# A nanobody against a Chloroflexota M1 aminopeptidase

The target is a protein from Chloroflexota containing an M1 alanine aminopeptidase domain, and the sequence here may be only that domain. The site is mostly helical, with a hydrophobic stretch, an acidic cluster and some basic and aromatic residues.

Target: MTYDLYGPDTGQYGAPVAVMLESVMAHEVAHQWFYNLVGNDQIEQPWLDESLAQFATWQYYADRYGLGAANGFKASLDARWARVENADIKVGQPVSAYTAKEYSAIAYGRGALFFFALRDQMGQEKFDTFMQDYSRQYAWDIATTDGLKSLAEKDCGCDLTKLFSEWIYAK

Starting nanobody: QVQLQESGGGLVQPGGSLRLSCAASGDILGFEPMGWYRQSPGKQRELVATILIFSRGAHVYSVKGRFTISRENAKNAWYLQMNSLKPEDTGVYYCHALDFDDKESWGQGTQVTVSS

Computed backbone of the complex, before any changes:
């Protein structure tokens, strides 16, 4: 079962195709919620579905296999950002703002890592409420980066301006 | 070291279609991202579309709804289907791939000309 799974020895970016295949399938399933149900402008704000799909993939591994596999998958997200030497390239930019390498590193790596930072700032319970509210509020509708921020702030009763400036907004 | 070769460029009337192909000399499962860039006269080379190991591609706004990137792993190839072509799509189109050691491969380029 774990022979083709993320773990300490297989968490780096470029893991064998067999290890990566399950993560690709989980990511594509996550798009049923993050793109099909909760829409976004994939050109102007691609991170909204791609970064969330990567974060949902981490949750899939945590739920199905436990923290060892989940930590391995998270390490692969770290490795994606490391591909651009952890450059401070903001996540909330349109596709045209990136090279192909940066798009892979940022929308699929750094952007997913943002959701861990968001959860740490909001706390687990408020973050879980936010994720449910996000899906409900934007069901069959179009989410935006500003909308996501406002909803998270409403659900935590906190100011997330600094966090979004550090990770998301290009300025 | 992977060699990339584009094909499918040419002269086309506005509103027409072309399908660009990029053939790789080796297994494309070792590459992420793969994509297409174009260079218009007097401008810098710009990203048009990219595809990762995941099934979805990403496109720039100017080609939304008109171009579709796809990949065919069994043939070691990826494609750019270009529909509803406009004169502003004129340029040299290059396929591009990055392996997991960040070694880049570029094709020679194929000319696409949309005559007004």
């Amino acid at each position: 079962m774990t022979y083709d799974l993320y773990g300490p020895d297989t968490g780096q970016y470029g893991a064998p195709v067999a290890v990566m295949l399950e993560s690709v399938m989980a990511h594509e399933v996550a798009h049923q919620w993050f793109y099909n149900l909760v829409g976004n402008d994939q050109i102007e704000q691609p991170w909204l579905d791609e970064s969330l799909a990567q974060f949902a993939t981490w949750q899939y591994y945590a739920d199905r296999y436990g923290l060892g596999a989940a930590n391995g998958f998270k390490a692969s997200l770290d490795a994606r950002w490391a591909r651009v030497e952890n450059a401070d390239i903001k996540v909330g930019q349109p596709v045209s703002a990136y090279t192909a390498k940066e798009y892979s590193a940022i929308a699929y790596g750094r952007g997913a890592l943002f959701f861990f930072a968001l959860r740490d700032q909001m706390g687990q319970e408020k973050f879980d409420t936010f994720m449910q509210d996000y899906s409900r509020q934007y069901a069959w509708d179009i989410a935006t980066t500003d909308g996501l921020k406002s909803l998270a702030e409403k659900d935590c009763g906190c100011d997330l301006t600094k966090l979004f400036s550090e990770w998301i907004y290009a300025k | 070291q992977v060699q990339l070769q584009e094909s499918g460029g040419g002269l086309v009337q506005p509103g027409g279609s072309l399908r660009l192909s990029c053939a790789a000399s080796g297994d494309i499962l070792g590459f992420e991202p793969m994509g297409w860039y174009r260079q218009s006269p007097g401008k810098q080379r710009e990203l048009v579309a990219t595809i990762l190991i995941f099934s979805r591609g990403a496109h720039v706004y100017s080609v939304k709804g008109r171009f579709t990137i796809s990949r065919e792993n069994a043939k070691n190839a990826w494609y750019l289907q270009m529909n509803s072509l406009k004169p502003e799509d004129t340029g040299v189109y290059y396929c591009h791939a990055l392996d997991f050691d960040d070694k880049e491969s570029w094709g020679q380029g194929t000319q696409v000309t949309v005559s007004s």

All structures are models, and every gain, loss or tie in binding is computed, not measured. Numbering runs sequentially along each chain, without an antibody scheme. Each mutant is built on and compared with the current lead, initially the starting nanobody.

## CDR2 and its neighbors

The first mutant combines I53R and S55G. I53 packs on the target's M20 and V24, and S55 hydrogen bonds to its E28. The pair comes out far behind in the prediction, with no reliable pose. Putting charge on a hydrophobic patch while removing a hydroxyl may be too much at once.

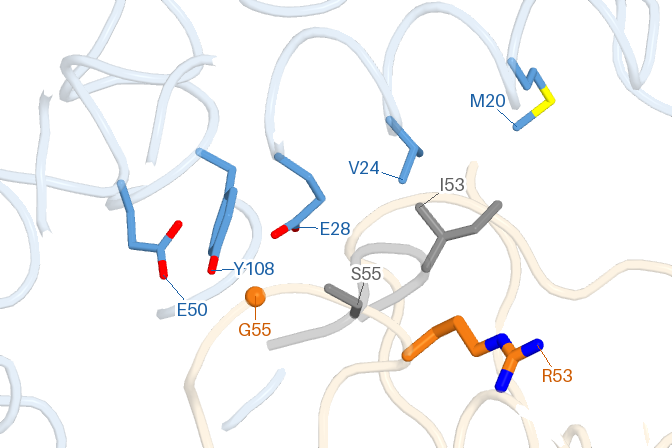
I53R and S55G near the target's M20, V24 and E28, with old side chains gray, new ones orange and target residues blue. Dashes in these pictures mark polar contacts in a single prediction; the text follows the consensus of the predictions, so the two can differ.

Next come L52R and A58V. L52 lies against the target's Y103, S104 and Y108, and A58 against its V95 and Y103. This mutant scores below the current lead. The nanobody shifts: R52 forms a salt bridge with target E28, V58 moves to target Q42, and P33 leaves target A100 and K101. The new ion pair apparently does not repay the lost packing.

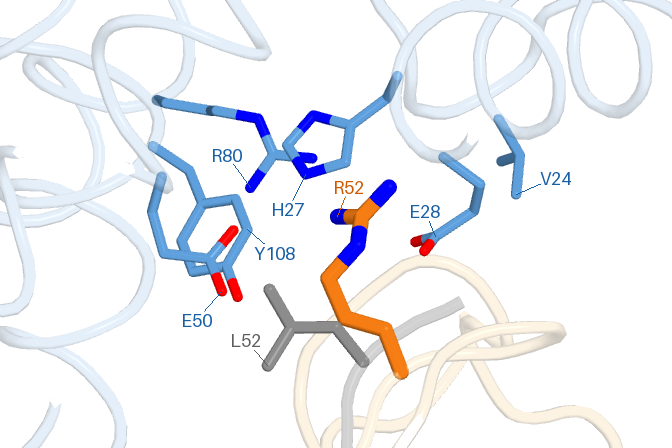
L52R near the target's H27, E28 and Y108, with the old binder laid onto the new pose.

E32S, P33D, I53W and F100N span all three CDRs. E32 bonds to the target's Y13, R80 and R83, P33 rests on its A100 and K101, I53 on M20 and V24, and F100 on Y13 and G14. The mutant falls far behind in the prediction and cannot be placed confidently. Losing the salt bridge to R80 is one plausible cause among several.

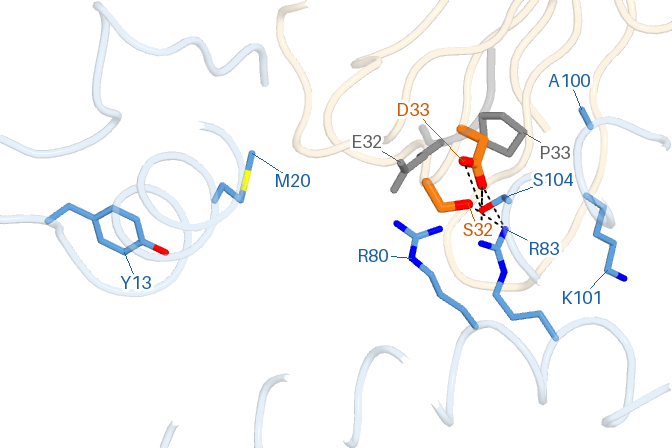
P33D and E32S beside the target's R80, R83, A100 and K101.

Another mutant carries P33E, T50Y, F54M and S55T. P33 and T50 share the target's A100, T50 also meets its Y103, F54 covers its V24, H27 and Y108, and S55 bonds to E28. It scores far below the current lead, without a trustworthy pose. Larger side chains may crowd A100, though nothing isolates that effect.

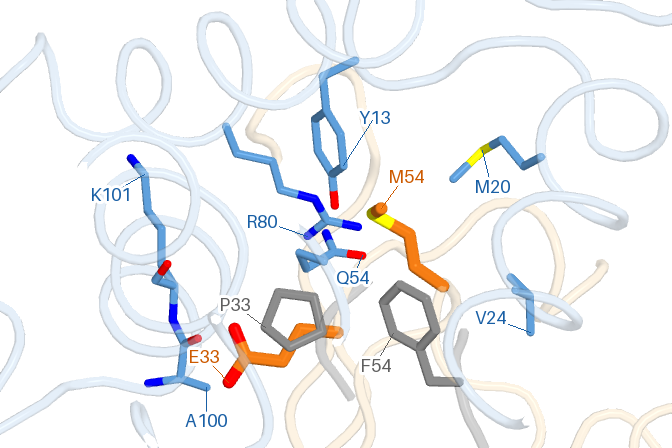
F54M and P33E near the target's V24, A100 and K101, with the variant laid onto the earlier pose.

L29S and F54W change the residue touching the target's V17 and the ring over its V24, H27 and Y108. The prediction puts this mutant about level, so the current lead stays. S29 only grazes target Q12, and W54 packs on V24. S55 loses its bonds to E28 while R56 gains a salt bridge to target D49, changes that may roughly cancel.

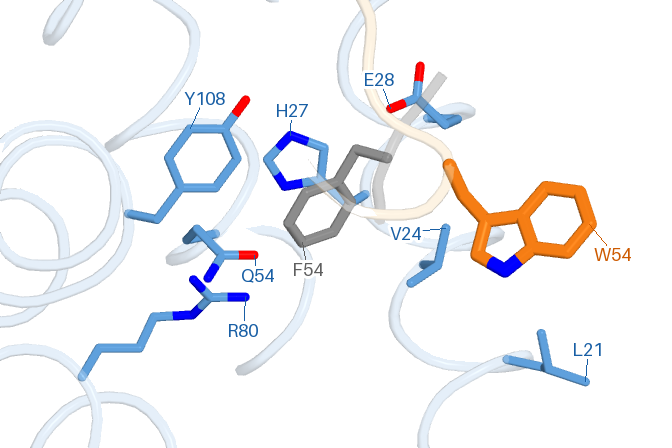
F54W near the target's V24, H27 and Y108.

L29S and F54W are then joined by I53R and G57P. I53 sits on the target's M20 and V24, while G57 has no steady partner. This combination comes out ahead in the prediction and becomes the current lead. W54 now spreads over target M20, L21 and V24, R53 merely brushes target Q12 and V17, and P57 makes no lasting contact.

Since L29S and F54W alone tied, the gain appears to need I53R, G57P or both. Proline may stiffen the loop, or arginine may vacate room for tryptophan. Evidently R53 can be tolerated, despite the first mutant.

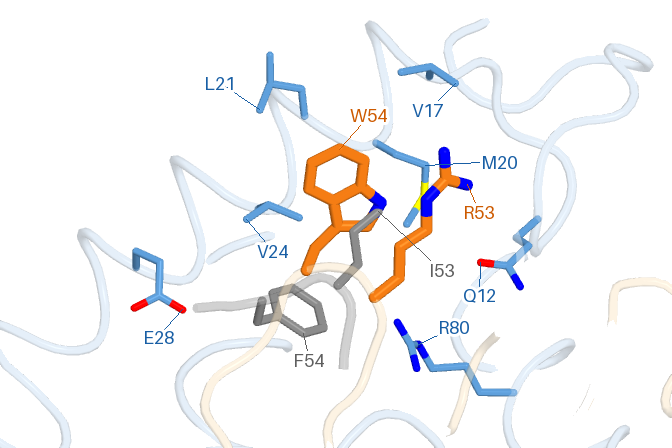
F54W and I53R near the target's V17, M20, L21 and V24.

## Around R83 and A100 of the target

In the F31T and D102Q mutant, the outgoing F31 just reaches the target's Q12, and D102 forms a salt bridge with its R83. It scores below the current lead. Q102 hydrogen bonds to target K101 and the R83 backbone, but the ion pair is gone, and E32 loses target Y13 and S104. A neutral amide may suit this basic patch less well, or F31 may help position CDR1.

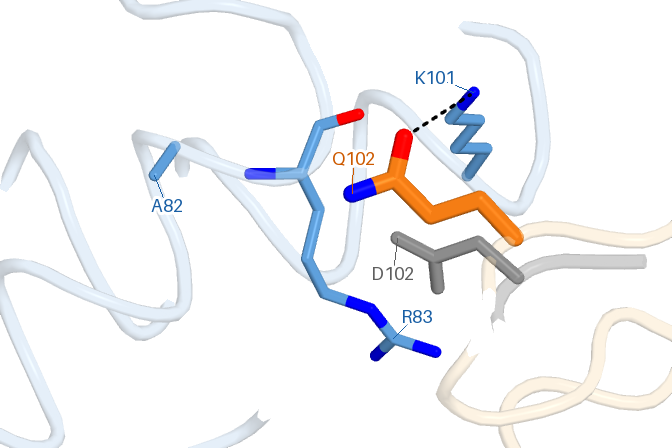
D102Q beside the target's R83 and K101.

T50M, H59L and L98D follow. T50 packs on the target's A100 and Y103, H59 skims its I43 and V95, and L98 leans on its K101. The trio comes out behind in the prediction. M50 and L59 keep the same partners and D98 pairs with target R83, but L47 loses A100 and L52 loses S104. Again, an added salt bridge seems not to offset looser packing.

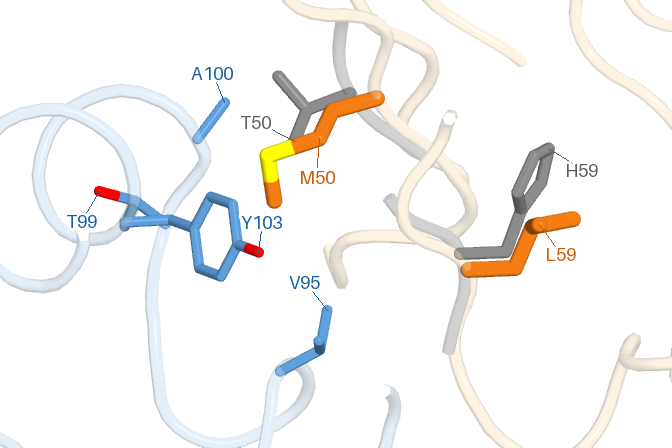
T50M and H59L near the target's V95, A100 and Y103.

P33F and T50Y put aromatic rings in place of two small residues that meet the target's A100 and, respectively, its K101 and Y103. The mutant scores far below the current lead, and no credible pose emerges. The space around A100 is probably too tight for one or both rings.

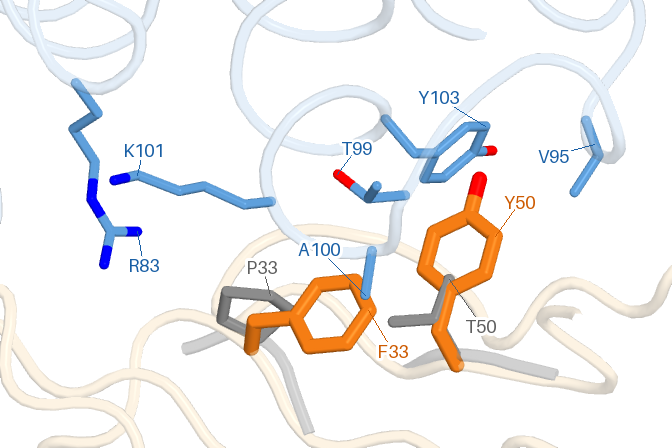
T50Y and P33F around the target's A100 and Y103, with the variant laid onto the earlier pose.

## CDR1 and the helical face

S29L, G30L, E32D and L52F are tested together. S29 has no steady contact, the G30 backbone bonds to the target's Q12, E32 engages its Y13, R80, R83 and S104, and L52 packs on S104 and Y108. The result is far behind in the prediction, with placement uncertain. Aspartate keeps the charge but may lack the reach, although the other mutations could equally be responsible.

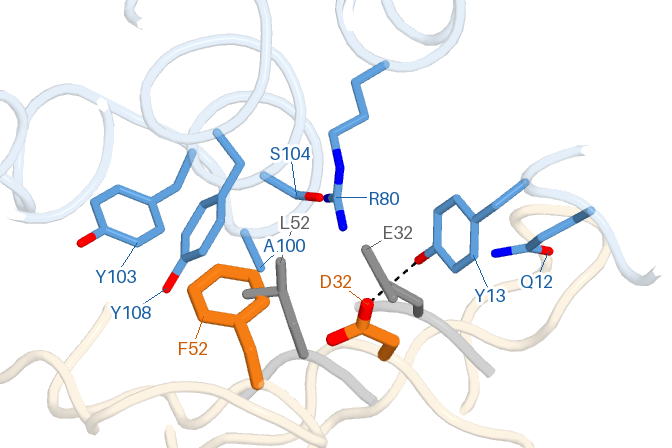
E32D and L52F near the target's R80, S104 and Y108.

G30R and W54F replace the glycine bonded to the target's Q12 and the tryptophan on its M20, L21 and V24. This mutant scores above the current lead and takes its place. R30 lightly touches target T10 and G11, F54 retains only V24, and E32 stops packing on target Y13. These contacts do not explain the gain.

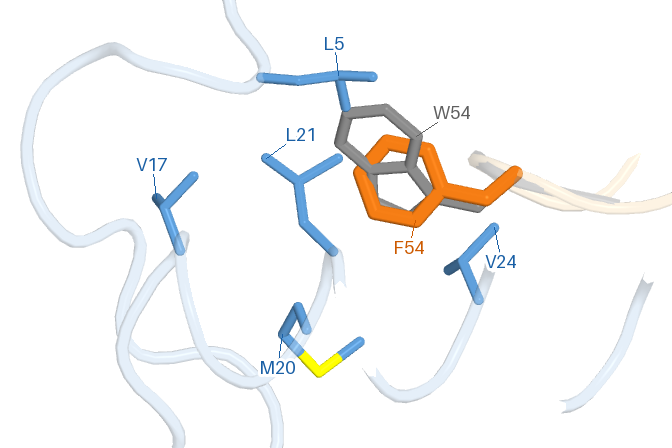
W54F near the target's M20, L21 and V24.

The next mutant has P33W, L52W and F54H. P33 contacts the target's A100 and K101, L52 its S104 and Y108, and F54 its V24. It comes out far behind in the prediction. W33 and W52 both reach target Y103, W52 hydrogen bonds to Y108, and H54 meets V24 and E28. However, the pose shifts, and framework residues Y37 and L47 lose their hold on A100. The added bulk probably levers them away.

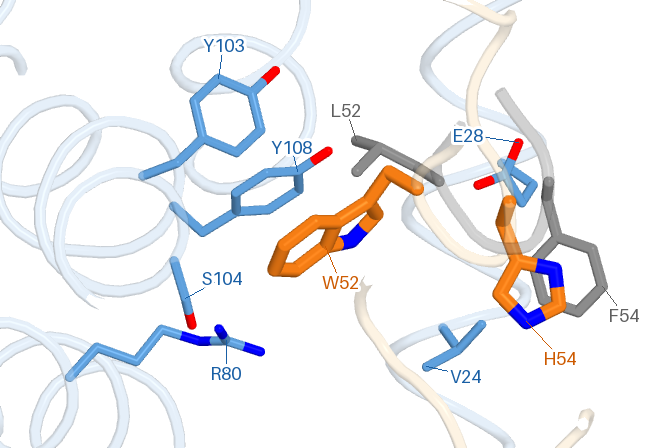
L52W and F54H near the target's V24, E28 and Y108, with the old binder laid onto the new pose.

E32Y and T50W remove the acid paired with the target's R80 and the threonine on its A100 and Y103. The mutant scores far below the current lead and finds no dependable pose. Either the lost charge or crowding at position 50 could account for this.

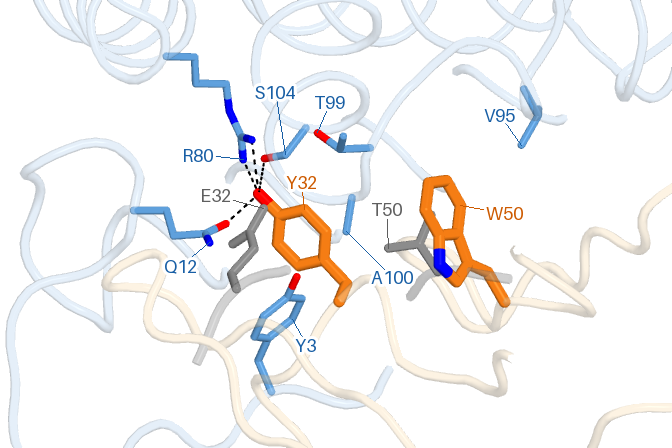
T50W and E32Y near the target's R80, V95 and A100.

T50W also appears with R53D, H59V and D99Y. T50 rests on the target's A100 and Y103, R53 now hydrogen bonds to its Q12, H59 grazes I43 and V95, and the D99 backbone bonds to R83. This set lands far behind in the prediction, its pose unresolved. Every aromatic tried at position 50 has accompanied that result, suggesting a size limit, though none was tested alone.

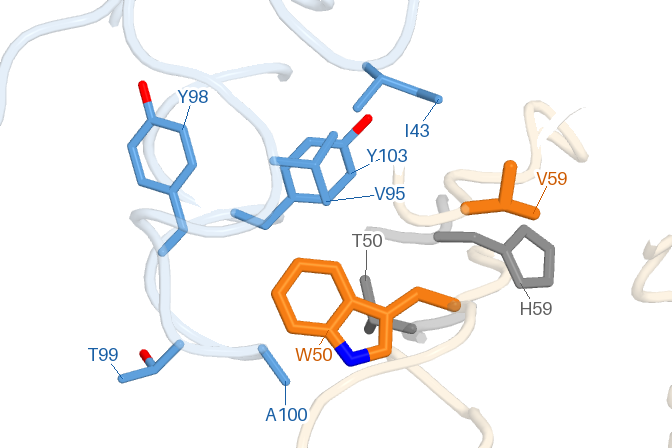
T50W and H59V near the target's I43, V95, A100 and Y103.

## The acidic cluster and the hydrophobic stretch

With S29D, R56T and F100Y, the outgoing S29 has no stable partner, R56 packs on the target's H31, and F100 on its Q12. The mutant scores far below the current lead. D29 brushes Q12, Y100 packs on target G11 and Q12, and T56 scarcely reaches target E28, E50 and Y108. A short, neutral residue likely serves this acidic region poorly, and the added negative charge may also hurt.

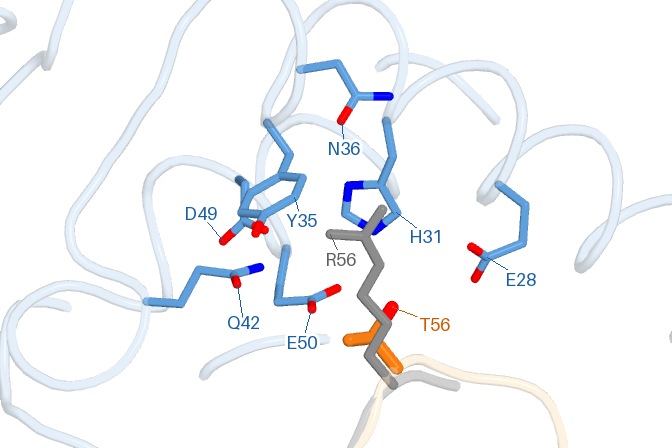
R56T near the target's E28, H31, D49 and E50.

R53L, F54W and F100G alter two residues touching the target's Q12, R53 and F100, and the ring on its V24. The combination comes out ahead in the prediction and is adopted as the current lead. L53 packs on target V24, H27 and Y108, while W54 covers V17, M20 and L21. G100 has no steady contact, and E32 gains a salt bridge to target R83.

Leucine and tryptophan seem to divide the hydrophobic surface between them. That could explain why tryptophan is part of a gain here when its earlier removal, beside R53, was also part of one.

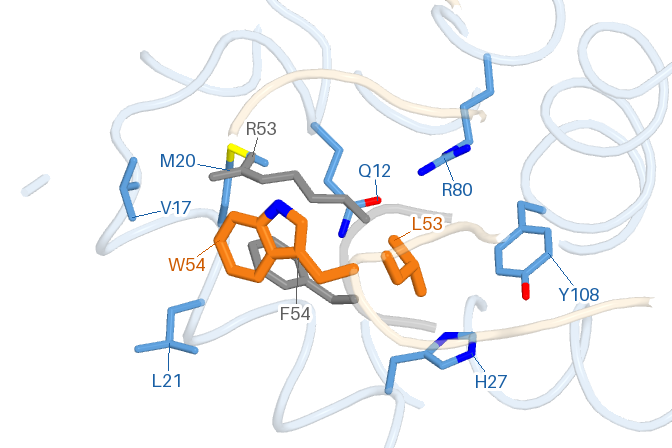
R53L and F54W near the target's M20, L21, H27 and Y108, with the old binder laid onto the new pose.

P33E, R56M and G100H act on the new lead, where P33 packs on the target's A100 and S104 and G100 lacks a partner. R56 now forms salt bridges with target E28, D49 and E50 and hydrogen bonds to H31. The mutant scores far below the current lead, with no convincing pose. Methionine cannot replace those ion pairs, and glutamate may fit badly against A100.

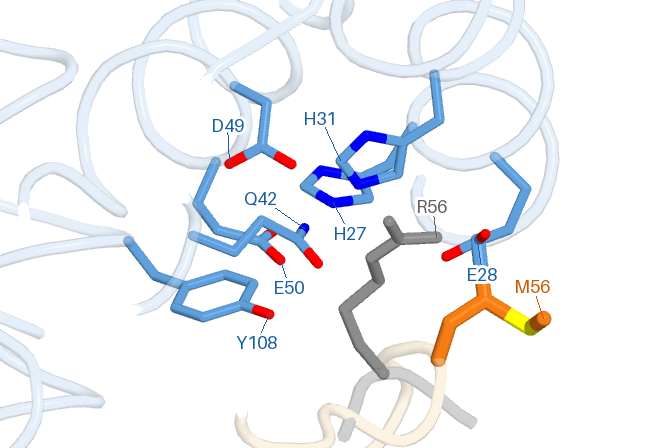
R56M near the target's E28, H31, D49 and E50.

## What the target wants

The best design is the R53L, F54W and F100G mutant. It differs from the start by L29S, G30R, I53L, F54W, G57P and F100G, and comes out far ahead of it in the prediction, with a confidently modelled interface.

Final nanobody: QVQLQESGGGLVQPGGSLRLSCAASGDISRFEPMGWYRQSPGKQRELVATILLWSRPAHVYSVKGRFTISRENAKNAWYLQMNSLKPEDTGVYYCHALDGDDKESWGQGTQVTVSS

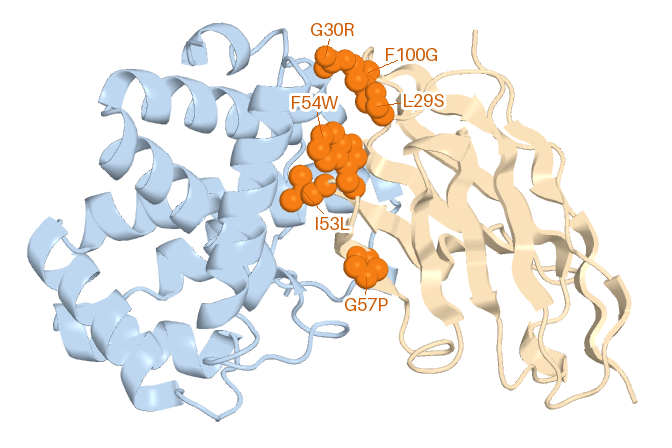
The final complex, with the target pale blue, the binder pale orange and side chains that differ from the start as orange spheres.

Mutations always came in groups, so preferences at single positions are inferences. The predictions favor a hydrophobic CDR2, with L52 on the target's Y103, S104 and Y108, L53 on its V24, H27 and Y108, and W54 on its V17, M20 and L21. They also favor complementary charges: R56 in the target's E28, D49 and E50 cluster, E32 against its R80 and R83, and D102 beside R83.

Around the target's A100 and Y103, they favor compact residues at binder positions 33 and 50, which appear to let Y37 and L47 sit close. Binder positions 29 and 100 seem to need no large side chain. The changes to avoid are aromatics at 33, 50 or 52, acids at 33, replacing E32 or R56, and new salt bridges that cost existing packing.